# Recognizing a helical surface on a RatA family toxin

Exposed leucine, methionine and phenylalanine side chains offer a binder something to bury, but polar neighbors make burial costly unless they find new partners. A largely helical site on a type II toxin-antitoxin system RatA family toxin from Rickettsiaceae posed this problem for a nanobody. All structures and binding effects described here were computed, not measured.

Target sequence: MHSIHEVRNLPYNSKIIRQVILDIEKYPEFLPWCHHAKILSLDEENHIIAELAISFKGFKEIYKSRIDTDHKGNDYFINVEAISGPFEYLINKWKITDLGDNNSEVDFFIDFKFKSKLLNSFMGMFFTLATKQMVNAFEERVKETCSK

Starting nanobody: EVQLVESGGGLVQPGGSLRLSCAASGVTYRLALMGWFRQAPGKGREFVATHPLVRGDGRTNYADSVKGRFTISRDNAGNSVYLQMNSLRAEDTAVYYCLFMALVNEETLEIEKYWGQGTQVTVSS

Co-folded model of the target and the binder:
Amino acid sequence: MHSIHEVRNLPYNSKIIRQVILDIEKYPEFLPWCHHAKILSLDEENHIIAELAISFKGFKEIYKSRIDTDHKGNDYFINVEAISGPFEYLINKWKITDLGDNNSEVDFFIDFKFKSKLLNSFMGMFFTLATKQMVNAFEERVKETCSK
Amino acid sequence: EVQLVESGGGLVQPGGSLRLSCAASGVTYRLALMGWFRQAPGKGREFVATHPLVRGDGRTNYADSVKGRFTISRDNAGNSVYLQMNSLRAEDTAVYYCLFMALVNEETLEIEKYWGQGTQVTVSS
Repeated sequence: MHSIHEVRNLPYNSKIIRQVILDIEKYPEFLPWCHHAKILSLDEENHIIAELAISFKGFKEIYKSRIDTDHKGNDYFINVEAISGPFEYLINKWKITDLGDNNSEVDFFIDFKFKSKLLNSFMGMFFTLATKQMVNAFEERVKETCSK
Repeated sequence: EVQLVESGGGLVQPGGSLRLSCAASGVTYRLALMGWFRQAPGKGREFVATHPLVRGDGRTNYADSVKGRFTISRDNAGNSVYLQMNSLRAEDTAVYYCLFMALVNEETLEIEKYWGQGTQVTVSS
């Protein structure tokens, strides 16, 4: 079981932040371990189904996720759950809070476990590094998008 | 480059015991593990056990088929791992391979695997 919870305050509009997170097919442009991402369909409940590939040197894993969104007050929620692939489970939750004046709070949570015991043993050793790289990459992509 | 030297295989009767050793030499990595896989004739390599090489975060893992019978351990210097195999069964017959797996570049998240030459374990009457 690998779990991390990270909160950042960002000087960017909340709509741009959620747009970057939801622009799933662009992930290979900026996420260092993602080389494939494709939206496959909406399911019967209007959830997004996407296929992603995570890649390390010598490793390549493909999985499908279901993505749901919700909006309550100043909070926007993006909930991601793996529905196929190498995970026993993967749960990823984003909460983006509009603080006004182009300021936002981004609350990131991930909890996952691989089916493979080797991968679980190894991923736990670099989980913090990988998560920080990912959150940093999203933040940098938001910055680039705001500078246009 | 990591080099692995395996030893300790052999022929044993059902119910017997063997102890495998794997010594690693070469470059040291901050995030690494060592472990054992096995390959029976006509099958792919199967996970057996892993032991972390990182300081302060040491969880061993085992395949369900070997839990309670096999124990992986590490020497105090941290460059060798051992697999104590007890209550051996015919289905444990395989070539056992040592694995060294490491994060070799923390910025790009590059992983390398290094395998030993294999040591034969045969469980037969």

Numbering is sequential along each chain, with no antibody scheme. Initially, the nanobody's framework and CDR2 met target K117, L118 and S121, CDR1 covered M125 and F126, and CDR3 stretched from L118 to Q133 and across to F56 and K57. Every substitution was made in the binder, on the best design so far.

## 1. E106Y

In CDR3, E106 lay against target L129 and formed a backbone hydrogen bond with Q133. Variant E106Y showed a large predicted loss in affinity. It had no reliable binding pose, leaving the cause unclear, and was dropped.

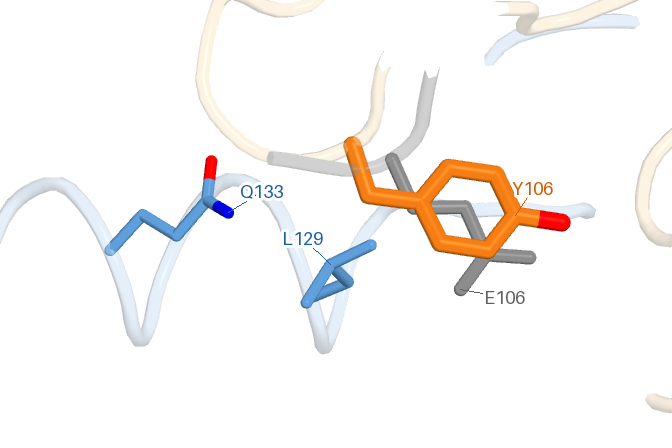
E106Y beside target L129 and Q133, with the old side chain gray, the new one orange and target residues blue. Each close-up shows one of several predicted models, with close polar atoms joined by dashes; only those that persist from model to model count as bonds in the text.

## 2. L31Y

L31 of CDR1 rested on target M125 and F126. L31Y was predicted to improve on the starting design and was carried forward. Tyrosine kept both partners, although binder E107 lost its backbone hydrogen bond to Q133 and I111 left F126. A broad ring probably suited the sulfur and aromatic surfaces better than leucine did.

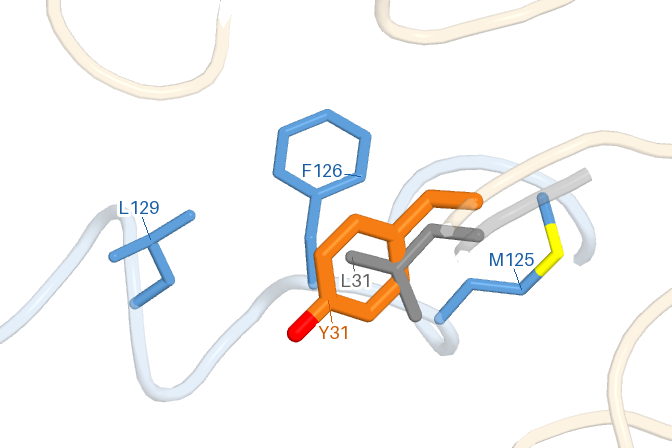
L31Y with target M125, F126 and L129.

## 3. M101I, L109Q, E110D, E112N

Within CDR3, M101 touched target L118 and F122, L109 touched F126, A130 and Q133, and E110 and E112 met K57, the latter through a salt bridge. With these substitutions, predicted affinity fell sharply. No dependable pose emerged. Losing both nonpolar surface and a charge pair may have contributed.

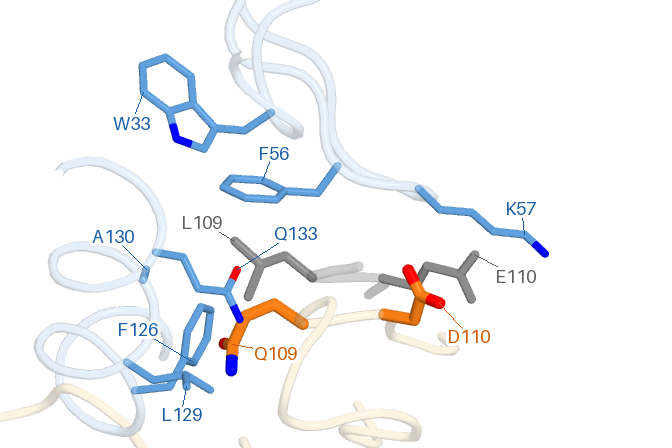
L109Q and E110D, overlaid on the earlier pose, near target F56, K57, F126 and Q133.

## 4. Y31R, L99Y, M101F, L109W

Y31 covered target M125 and F126, L99 and M101 shared L118, and L109 lay against F126, A130 and Q133. This candidate suffered a large computed loss in affinity and could not be placed with confidence. Added bulk in CDR3 or the new CDR1 charge could have been responsible.

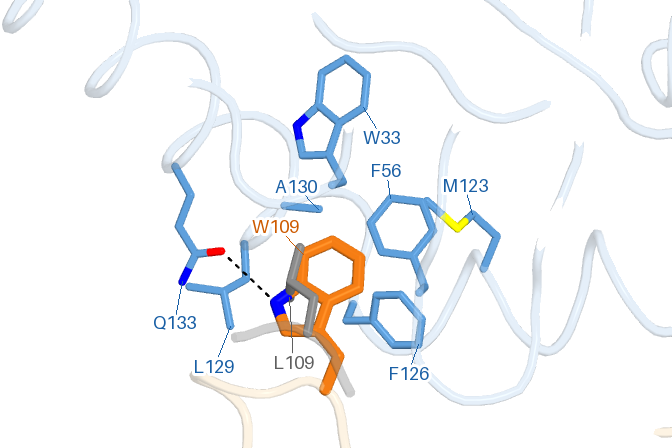
L109W among target W33, F56, F126 and Q133.

## 5. L109M

L109 contacted target F126, A130 and Q133. L109M was predicted to be about level with the best design so far and was not adopted. Methionine kept F126 and A130 but traded Q133 for target W33 and F56, apparently an even exchange for a flexible hydrophobic chain.

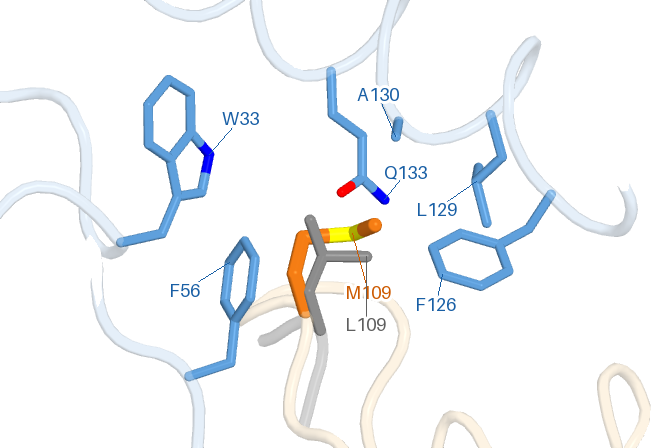
L109M with target W33, F56, F126 and A130.

## 6. D57T, M101V, L103V, E107N

Binder D57 had no stable contact and E107 only grazed target Q133, whereas M101 met L118 and F122, and L103 met F126. With these changes introduced, modelled affinity dropped steeply. The pose was uncertain, though the shorter valines may have failed to reach the helix.

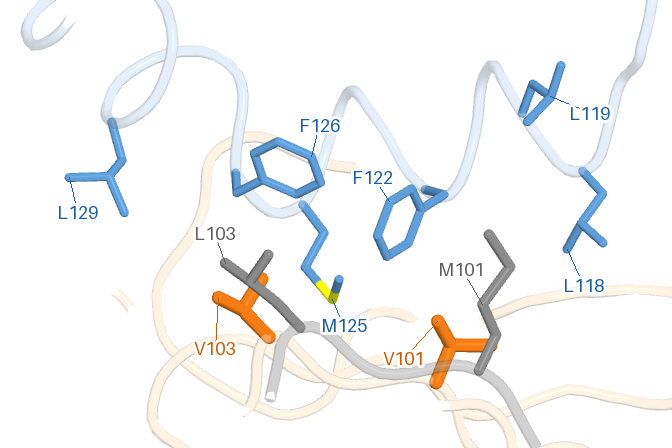
M101V and L103V facing target L118, F122 and F126.

## 7. Y31M

Y31 lay across target M125 and F126. Variant Y31M gave a predicted loss in affinity. Methionine contacted F126 and L129 but left M125, while binder L33 lost L118. Hydrophobicity alone seemed a poor substitute for the ring.

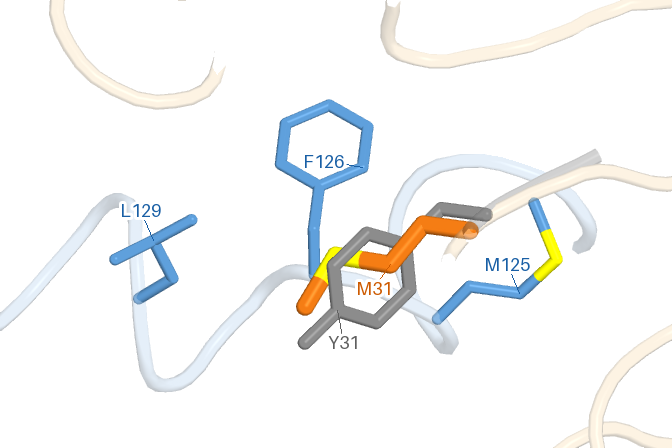
Y31M near target M125, F126 and L129.

## 8. A32F

A32 in CDR1 scarcely reached target M125. A32F was a predicted step back from the best design so far. Phenylalanine made no better contact despite its size, and the contacts did not explain the decline.

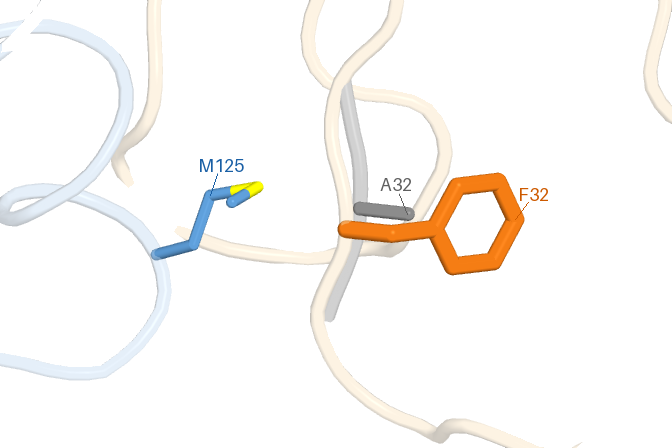
A32F beside target M125.

## 9. Y31I, A32T, L33A, D57W

Binder L33 sat among target L118, S121, F122 and M125, with Y31 on M125 and F126. A32 brushed M125, and D57 lacked a steady partner. After these substitutions, computed affinity fell far, with no credible pose. Trimming the central leucine was one plausible but untested cause.

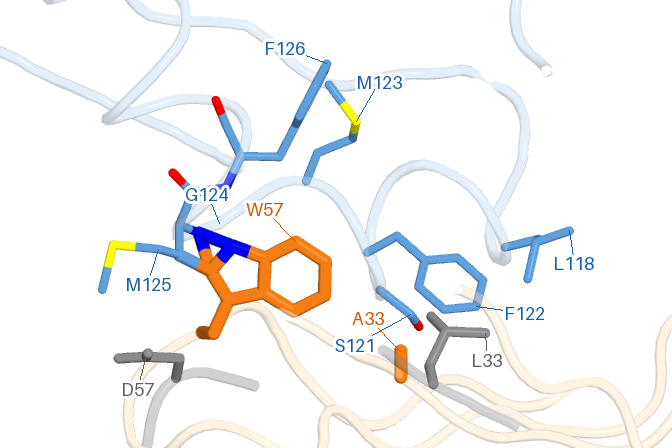
L33A and D57W near target L118, S121, F122 and M125.

## 10. A32I, A102Y, E106W, L109H

A32 and A102 only skimmed target M125 and F122, respectively. E106 engaged L129 and Q133, and L109 met F126, A130 and Q133. This candidate showed a large predicted loss in affinity. Every replacement was bulkier, but without a trustworthy pose, crowding remained a guess.

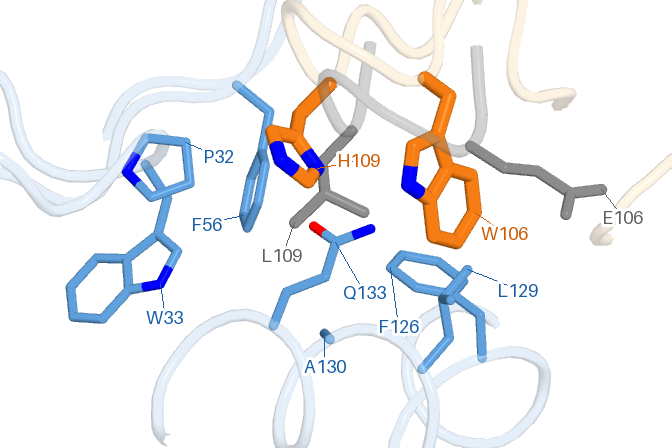
L109H and E106W, overlaid on the earlier pose, near target W33, F126, L129 and Q133.

## 11. A102F

A102 in CDR3 made marginal contact with target F122. A102F was predicted to fall far behind the best design so far. The ring's contact was just as marginal, leaving the loss unexplained at the interface. It may have disturbed the loop itself.

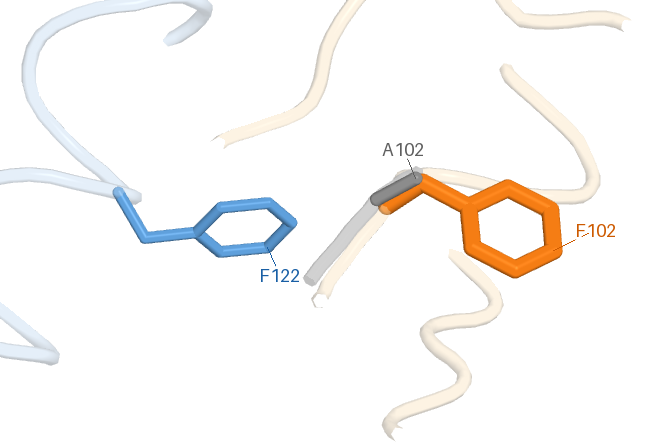
A102F next to target F122.

## 12. T50V

T50 in CDR2 hydrogen-bonded to target S121. With T50V introduced, predicted affinity rose, and the substitution was kept. Valine, similar in shape but without the hydroxyl, settled against L118. Binder P52 gained contact with M125, R59 formed a backbone hydrogen bond with S121, and N61 bonded to the K117 backbone. Nonpolar packing probably paid because S121 could find another partner.

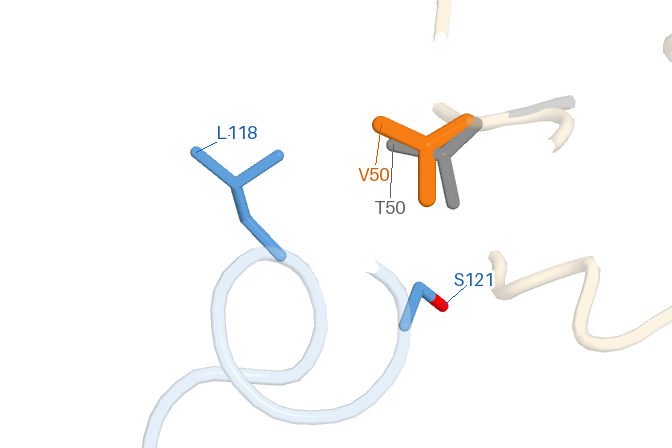
T50V with target L118 and S121.

## 13. L33S, D57L, R59D, L109W

Binder L33 contacted target L118, S121, F122 and M125, D57 grazed G124, and R59 bonded to S121. L109 now met target W33, F56, A130 and Q133. This candidate showed a large modelled loss in affinity.

The pose shifted. Tryptophan spread over more of the target and L57 reached M125, but serine made only glancing contacts and D59 had no steady partner. Binder Y31 also lost F126, and V50 lost L118. Peripheral gains apparently could not offset a disrupted center.

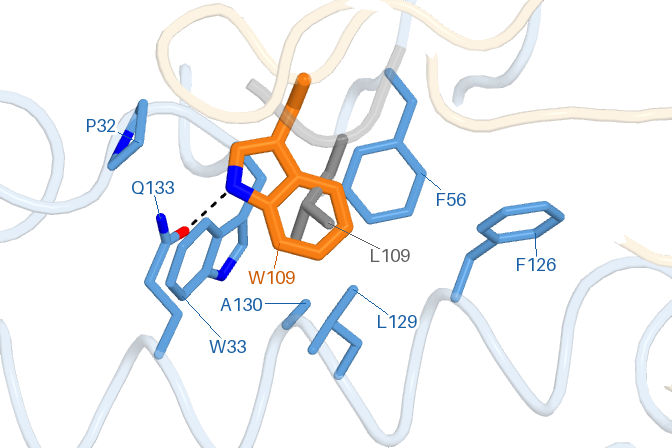
L109W among target P32, W33, F56, F126 and Q133.

## 14. L103K

L103 in CDR3 rested on target F126. L103K was predicted to be a major regression from the best design so far. Lysine still touched F126, while binder E106 lost L129 and L109 exchanged A130 for F126. Bringing a charge into this hydrophobic patch probably carried a desolvation cost.

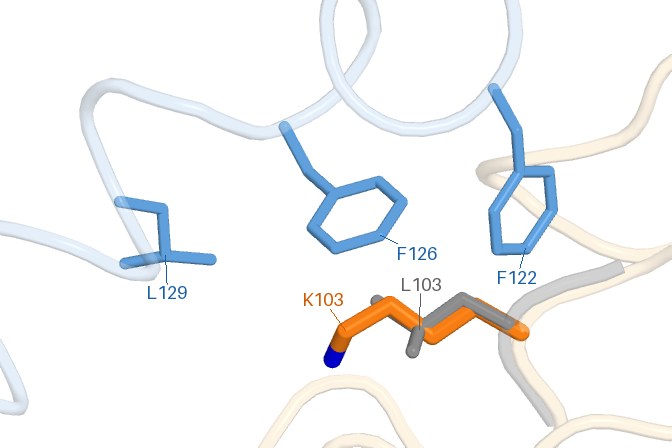
L103K near target F122, F126 and L129.

## 15. V54E, R59L, I111T, K113L

In CDR2, V54 touched target M125 and R59 formed a backbone hydrogen bond with S121. In CDR3, I111 contacted F56 and F122, and K113 brushed G58. With these substitutions, predicted affinity rose, and all were carried forward.

E54 made no lasting contact, but L59 kept the backbone bond and added packing on S121, G124 and M125. T111 retained both phenylalanines and hydrogen-bonded to the backbone of target K57. L113 lay against that lysine, removing a nearby like charge, and binder M101 gained F56. These contacts plausibly helped, but no single substitution could be credited.

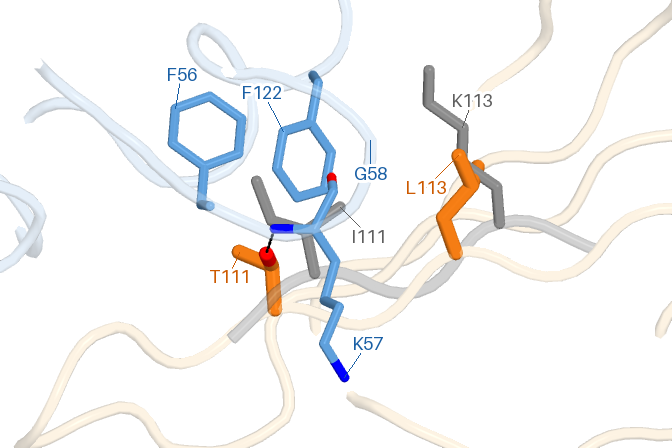
I111T and K113L with target F56, K57, G58 and F122.

## 16. L33P, L99D, L103V, T108Q

Binder L33 and L99 shared target L118, with L33 also touching S121, F122 and M125. L103 met F126, and T108 grazed P32. This candidate showed a large predicted loss in affinity and no settled pose. Proline may have distorted CDR1, or aspartate may have resisted burial beside L118.

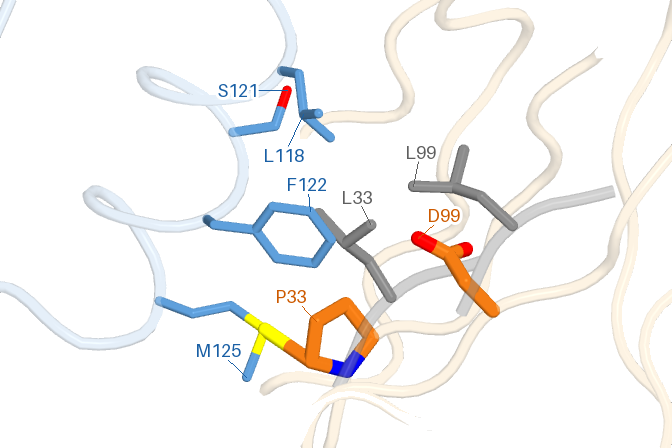
L33P and L99D near target L118, S121, F122 and M125.

## 17. Y31Q

Y31 still covered target M125 and F126. Y31Q was predicted to be far weaker than the best design so far. Glutamine hardly reached either residue, while binder M101 lost F56 and L109 lost P32 and Q133. A polar amide seemed an even poorer replacement for the ring than methionine.

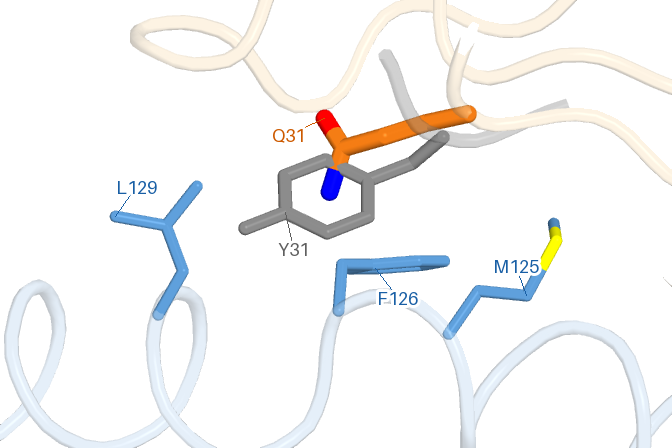
Y31Q beside target M125, F126 and L129.

## What the target asked of a binder

The best design was candidate 15, carrying L31Y, T50V, V54E, R59L, I111T and K113L. It had a confidently modelled interface and was predicted to bind far better than the starting nanobody.

Final sequence: EVQLVESGGGLVQPGGSLRLSCAASGVTYRYALMGWFRQAPGKGREFVAVHPLERGDGLTNYADSVKGRFTISRDNAGNSVYLQMNSLRAEDTAVYYCLFMALVNEETLETELYWGQGTQVTVSS

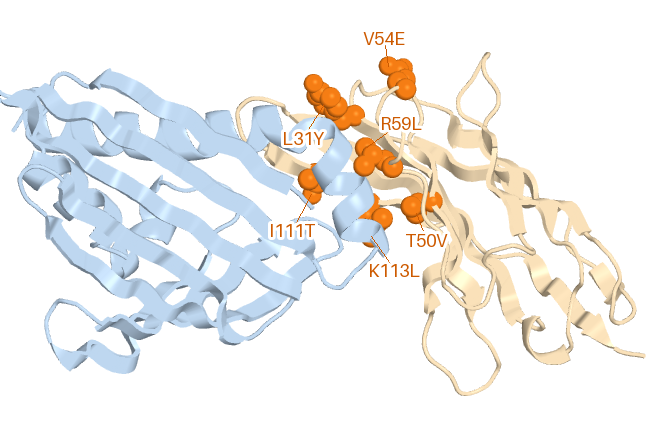
The final complex, with the target pale blue, the binder pale orange and side chains differing from the start as orange spheres.

The predictions favored nonpolar cover over target L118, F122, M125 and F126. Single substitutions supported tyrosine at binder position 31, valine at 50 and leucine at 103, while 109 accepted leucine or methionine. Binder L33, L99 and M101 completed this core, although they were never varied alone.

Around the core, binder D64 and E112 formed salt bridges with target K117 and K57, N61 hydrogen-bonded to S121, and E106 made a backbone bond with Q133. Binder L59, T111 and L113 were favored only as part of a group.

The predictions disfavored phenylalanine at binder positions 32 and 102, tyrosine at 106, lysine at 103, and methionine or glutamine at 31. Added bulk and polarity fared best where the target offered a matching surface or hydrogen-bond partner.